Q: The target is the phosphocarrier protein HPr from Bacillota: MLKRSLQITHKLEPQPASRFVKAANQFQSRISLEMDGHRVDGKSMMSVMELANHQANTLTLLVEGEDEATAIEVLGSILEKEIT

The starting binder is this nanobody: EVQLVESGGGLVQAGGSLRLFCAASGFTSNNFRTAWLRQAPGKRREWVADIITPEYKDYADSVKDRFTISRDNAKNTVSLQMNSLKPEDTAIYFCARRELTRIGGPPISAEGYDYWGQGTQVTVSS

Predicted complex (target, then binder):
Amino acid sequence: MLKRSLQITHKLEPQPASRFVKAANQFQSRISLEMDGHRVDGKSMMSVMELANHQANTLTLLVEGEDEATAIEVLGSILEKEIT
Amino acid sequence: EVQLVESGGGLVQAGGSLRLFCAASGFTSNNFRTAWLRQAPGKRREWVADIITPEYKDYADSVKDRFTISRDNAKNTVSLQMNSLKPEDTAIYFCARRELTRIGGPPISAEGYDYWGQGTQVTVSS
Repeated sequence: MLKRSLQITHKLEPQPASRFVKAANQFQSRISLEMDGHRVDGKSMMSVMELANHQANTLTLLVEGEDEATAIEVLGSILEKEIT
Repeated sequence: EVQLVESGGGLVQAGGSLRLFCAASGFTSNNFRTAWLRQAPGKRREWVADIITPEYKDYADSVKDRFTISRDNAKNTVSLQMNSLKPEDTAIYFCARRELTRIGGPPISAEGYDYWGQGTQVTVSS
């Protein structure tokens, strides 16, 4: 399992969230997002949008599976571009 | 011994096209983010484009819609198709690689890359 924490300076809006979820679904790995102690399925648009309503300074990306190294690099890059 | 070798540079008139190639050898896998960076005379090295997977590519705003990065895993090559070239594109172009799990150094800066080729010169005349 790999983890990456990112500082939040911009709220995750629906269009970037959709891009993240679409990308996450292309990976075999289990994808999770965590904010303020709340962990959700990163492959579910509804769950990702629910998490984005929390007010926090840090978002943690958690990735576990055969393709976890590729997944965390791709998904981390999407998040870094959109929320930092 | 791992090695990155760039080719395809040269002299071209403004509005013309070139295709650069980056050949990788000695690497045990293709689990890398591969980028093109360029350095014009008297300027610092600037990120141009990178590729993680065929589905995830990114470009600097200055080259978006003119440059296309591609990867051929069978030949262990990454290429950069450069169309509608401008004199401002004149630079030494470097191929660079970073491991997918690398922490530290953003991938849009030279400090984010561990492996470098020697570069290929691109000169665009007006």

Where do they meet?

A: Mainly along the target helix from Ala69 to Lys81. The binder's Arg33 and Arg98 form salt bridges with target Glu73, and its Asp58 forms one with target Lys81. Binder residues Ile52, Tyr56, Leu100 and Thr101 lie against the same helix. Numbering is sequential along each chain and follows no antibody scheme. All structures and binding effects here are computed, not measured.

Q: What does the first trial, serine in place of Pro106 in CDR3, do?

A: Predicted affinity is essentially unchanged. Neither residue keeps a lasting contact with the target, and the start remains the working design, against which the next trial is judged.

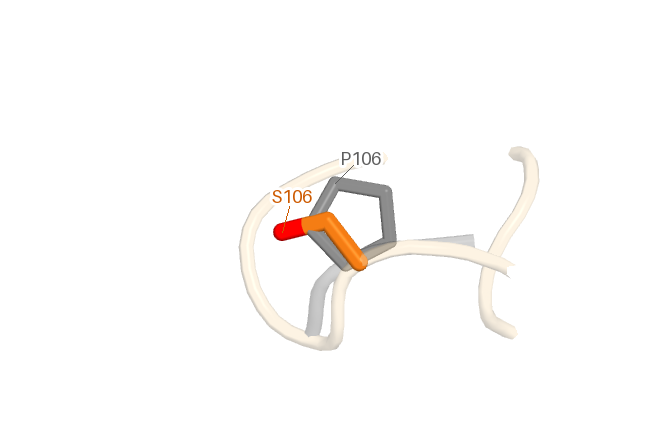
Serine in place of Pro106, with the old side chain gray and the new one orange; target residues, blue in the close-ups, are too distant to appear here. Here and below, any dashes link polar atoms that lie close in one sampled model; the description keeps to bonds found in a majority of the models.

Q: What about asparagine in place of Ile52 in CDR2, with tyrosine in place of Thr101 in CDR3?

A: The pair is predicted to weaken binding greatly. Ile52 rests against target Glu73 and Val74, and Thr101 against target Ala69. The variant cannot be placed reliably, so its contacts are unknown. Lost hydrophobic contact or added bulk could be responsible.

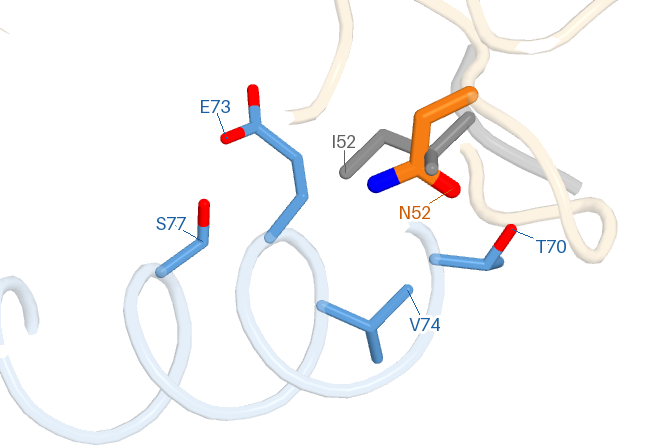
Asparagine in place of Ile52, overlaid on the earlier design's pose, with target Thr70, Glu73, Val74 and Ser77.

Q: And methionine in place of Leu100 in CDR3?

A: Predicted affinity holds steady. Both side chains cover target Ala69, Thr70 and Glu73, suggesting that this patch accepts either similarly sized hydrophobic residue. Leucine stays.

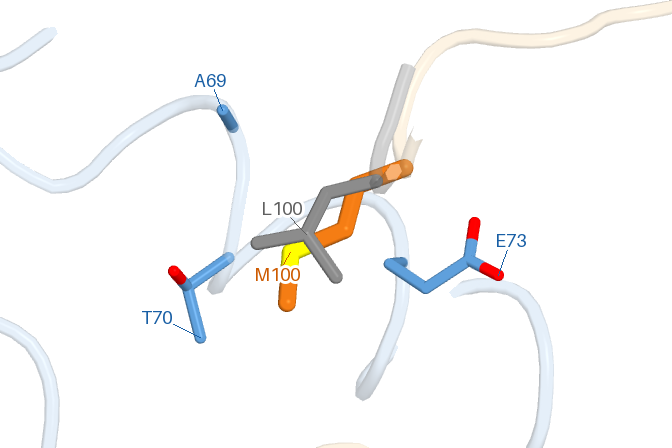
Methionine in place of Leu100, beside target Ala69, Thr70 and Glu73.

Q: How does serine in place of Asn31 in CDR1 fare?

A: It makes little difference to predicted binding. Neither small polar residue engages the target consistently, and the mutation is not kept.

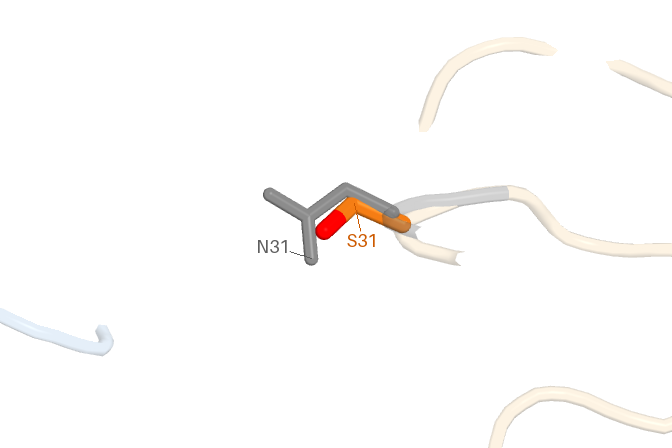
Serine in place of Asn31, with no target residue near enough to draw.

Q: What happens with glycine in place of Thr101?

A: Predicted affinity increases, and this becomes the working design. Threonine's contact with target Ala69 gives way to a hydrogen bond from the binder's backbone to target Glu73, and binder Arg33 also settles against that glutamate. Having no side chain may let the loop approach more closely or bend more freely.

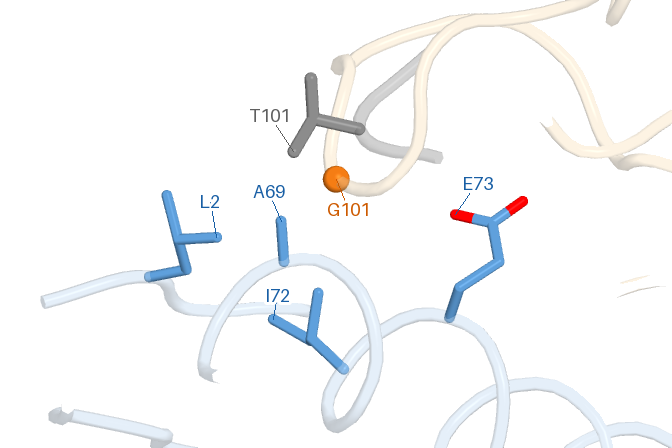
Glycine in place of Thr101, with target Leu2, Ala69, Ile72 and Glu73.

Q: And arginine in place of that new Gly101?

A: Predicted affinity decreases sharply. Arginine reaches target Leu2 and Ala69, but the backbone hydrogen bond to target Glu73 disappears, as does binder Arg33's close fit against it. The new contacts apparently cannot make up for disturbing the loop, so glycine stays.

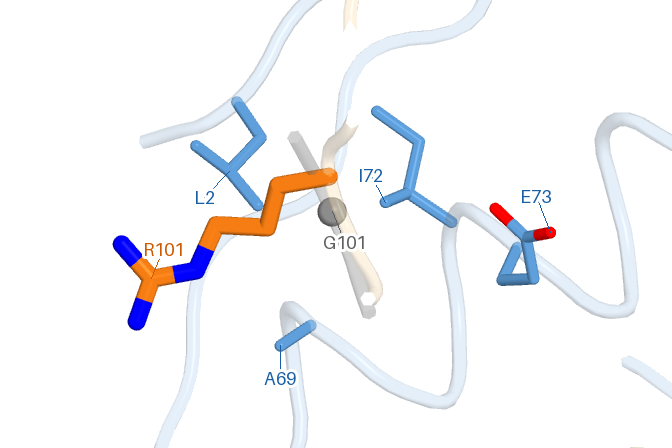
Arginine in place of Gly101, with target Leu2, Ala69, Ile72 and Glu73.

Q: What about phenylalanine in place of Ile108 in CDR3?

A: It is predicted to strengthen binding and joins the working design. Isoleucine has no stable partner, whereas phenylalanine lies across target Ser77, Glu80 and Lys81. Even charged side chains have hydrocarbon stems, which probably offer the broad ring a surface. Meanwhile, binder Arg98 now sits near target Arg4, bringing positive charges together.

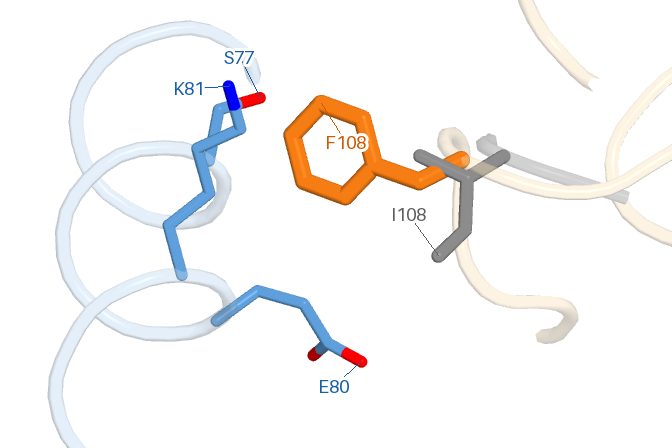
Phenylalanine in place of Ile108, beside target Ser77, Glu80 and Lys81.

Q: What comes of asparagine in place of Arg33 in CDR1, plus glycine in place of Asp58 in CDR2?

A: A large decrease in predicted affinity. Asn33 still touches and hydrogen-bonds to target Glu73, but loses the salt bridge and the bond to target Ser77. Gly58 gives up target Lys81, and binder Gly101 loses its backbone bond. Binder Ile103 and Pro107 gain contacts with target Arg4 and Glu80, respectively. Losing the charge pairs plausibly outweighs this, though each mutation's share is unknown.

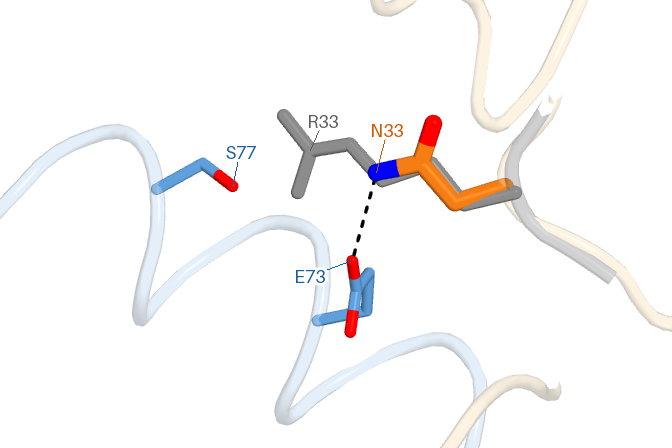
Asparagine in place of Arg33, with target Glu73 and Ser77.

Q: And glutamine in place of Gly101, with alanine in place of Gly105, both in CDR3?

A: Together they are predicted to weaken binding markedly. Gln101 keeps the backbone bond to target Glu73 and meets target Leu2, but binder Arg33 again loses its close fit against Glu73. Position 105 has no persistent contact either way. The backbone bond alone thus seems insufficient, and the flexibility of either glycine may matter.

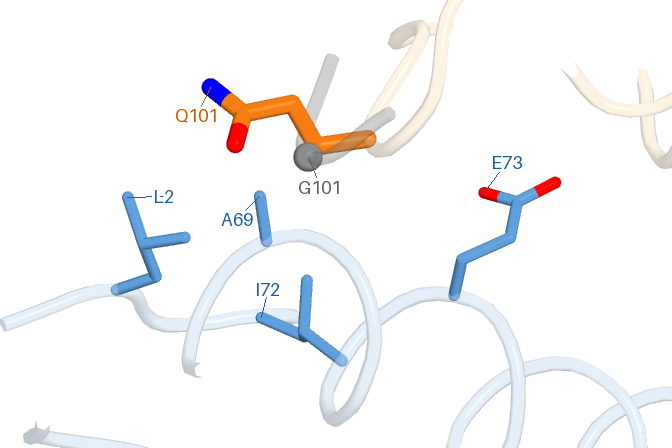
Glutamine in place of Gly101, with target Leu2, Ala69, Ile72 and Glu73.

Q: How does tyrosine in place of Arg33 fare?

A: Predicted affinity decreases steeply. No dependable model of this complex emerges, but a neutral ring cannot reproduce arginine's salt bridge to target Glu73, which is a likely reason.

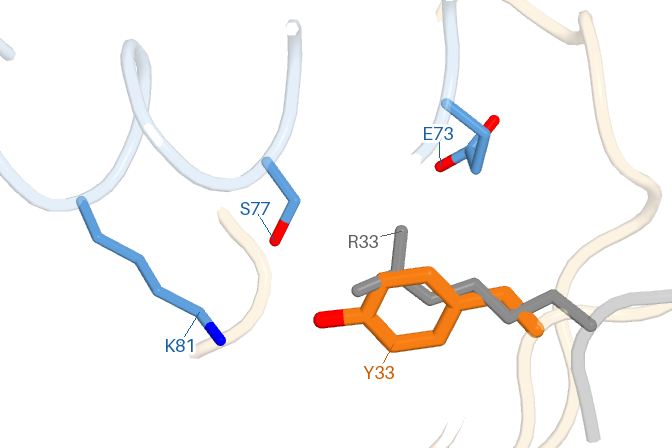
Tyrosine in place of Arg33, with target Glu73, Ser77 and Lys81.

Q: What about arginine in place of Tyr56 in CDR2?

A: This mutation is predicted to weaken binding. In the working design, tyrosine lies against target Ala23 and Val74. Arginine keeps the Val74 contact and hydrogen-bonds to target Gln26, but leaves Ala23. This nonpolar patch appears to suit a ring better than a charged chain.

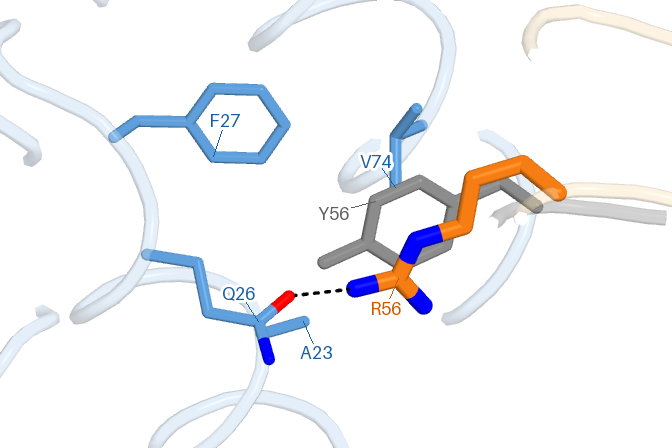
Arginine in place of Tyr56, with target Ala23, Gln26, Phe27 and Val74.

Q: And asparagine in place of Asp58, with histidine in place of Arg98 in CDR3?

A: Predicted affinity increases, and both enter the working design. Each trades a salt bridge for a hydrogen bond while lying against its partner: Asn58 with target Lys81, and His98 with target Glu73. Binder Arg33 fits less closely against Glu73 but keeps its salt bridge. The like-charge approach to target Arg4 is gone, so reduced repulsion may contribute, although the trial isolates neither mutation.

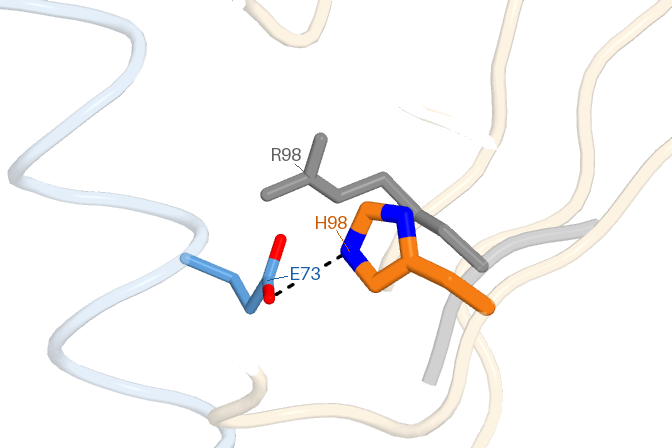
Histidine in place of Arg98, beside target Glu73.

Q: What does threonine in place of Arg33 do?

A: It is predicted to weaken binding. Threonine hydrogen-bonds to target Glu73, and binder Gly101 gains a backbone-to-backbone bond with target Ala69, but the salt bridge and the bond to target Ser77 are lost. As with the other replacements here, arginine's charge and reach seem to be missed.

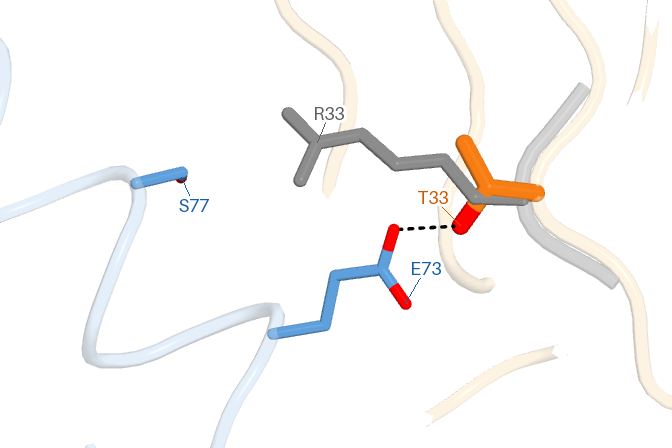
Threonine in place of Arg33, with target Glu73 and Ser77.

Q: How about asparagine in place of Thr53 and threonine in place of Tyr56, both in CDR2?

A: Predicted affinity decreases greatly. Thr53 only grazes target Thr70, while Tyr56 covers target Ala23 and Val74. Removing the ring is a plausible cause, but the variant's placement is uncertain and the two effects cannot be separated.

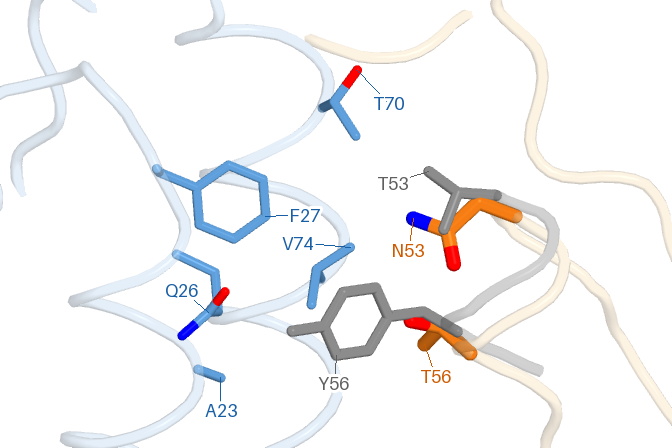
Threonine in place of Tyr56 and asparagine in place of Thr53, with target Ala23, Gln26, Phe27, Thr70 and Val74.

Q: And aspartate in place of Ile103 in CDR3?

A: Predicted affinity stays about level, so the working design stands. Isoleucine brushes target Lys3, Arg4 and Ile72, and aspartate only Lys3. Binder Arg33 loses its bond to target Ser77 and nears the like charge of target Arg4. Binder Asn58 fits less closely against target Lys81, and binder His98 loses its bond to target Glu73. These contacts do not explain the unchanged result.

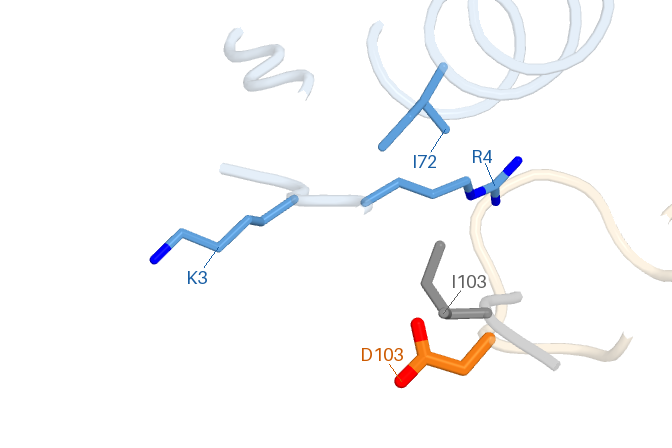
Aspartate in place of Ile103, with target Lys3, Arg4 and Ile72.

Q: What about isoleucine in place of Arg102, with tyrosine in place of Phe108, both in CDR3?

A: The combination is predicted to weaken binding substantially. Position 102 loses a faint contact with target Glu73. Tyr108 hydrogen-bonds to the backbone of target Ser77 and still meets Lys81, but no longer lies across Ser77 and Glu80. Binder Asn58 loses its hold on target Lys81, and binder His98 its bond to target Glu73. Accommodating the hydroxyl may shift the interface, though either mutation could be responsible.

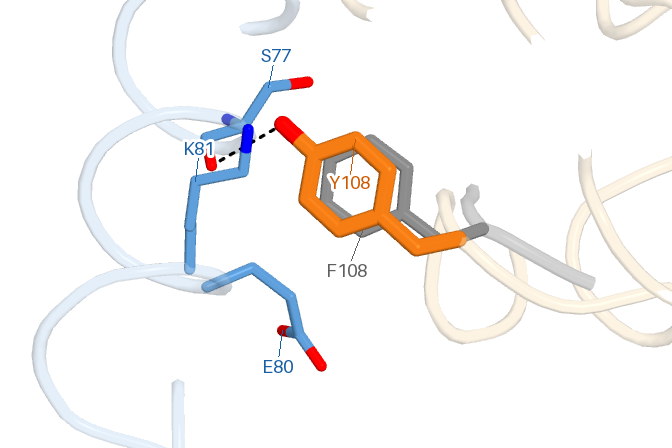
Tyrosine in place of Phe108, with target Ser77, Glu80 and Lys81.

Q: Which design comes out best overall?

A: The one carrying Asn58, His98, Gly101 and Phe108: EVQLVESGGGLVQAGGSLRLFCAASGFTSNNFRTAWLRQAPGKRREWVADIITPEYKNYADSVKDRFTISRDNAKNTVSLQMNSLKPEDTAIYFCARHELGRIGGPPFSAEGYDYWGQGTQVTVSS

Its predicted affinity is far higher than the start's, and its interface is modelled with confidence.

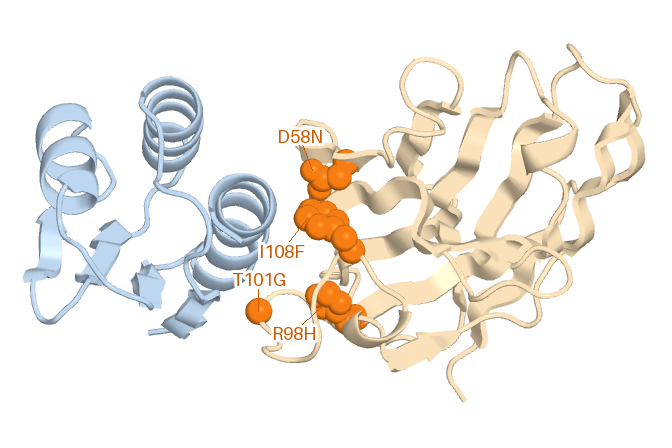
The whole final complex, with the target pale blue, the binder pale orange and side chains that differ from the start as orange spheres.

Q: What does this target want from a binder?

A: The predictions favor surrounding target Glu73 with a salt bridge from binder Arg33 and hydrogen bonds from His98 and the backbone of Gly101. They favor aromatic rings on either side: binder Tyr56 on target Ala23 and Val74, and binder Phe108 across target Ser77, Glu80 and Lys81. Hydrophobic residues at binder positions 52 and 100 cover the helix, with leucine and methionine comparable at 100. As a pair, the binder's polar Asn58 and His98 are preferred to aspartate and arginine.

The predictions argue against replacing Arg33, adding bulk at binder position 101 or giving up the ring at 56, and more tentatively against a polar residue at 52 or a hydroxyl on the ring at 108. The single mutations at the binder's peripheral positions 31, 103 and 106 offer no predicted gain.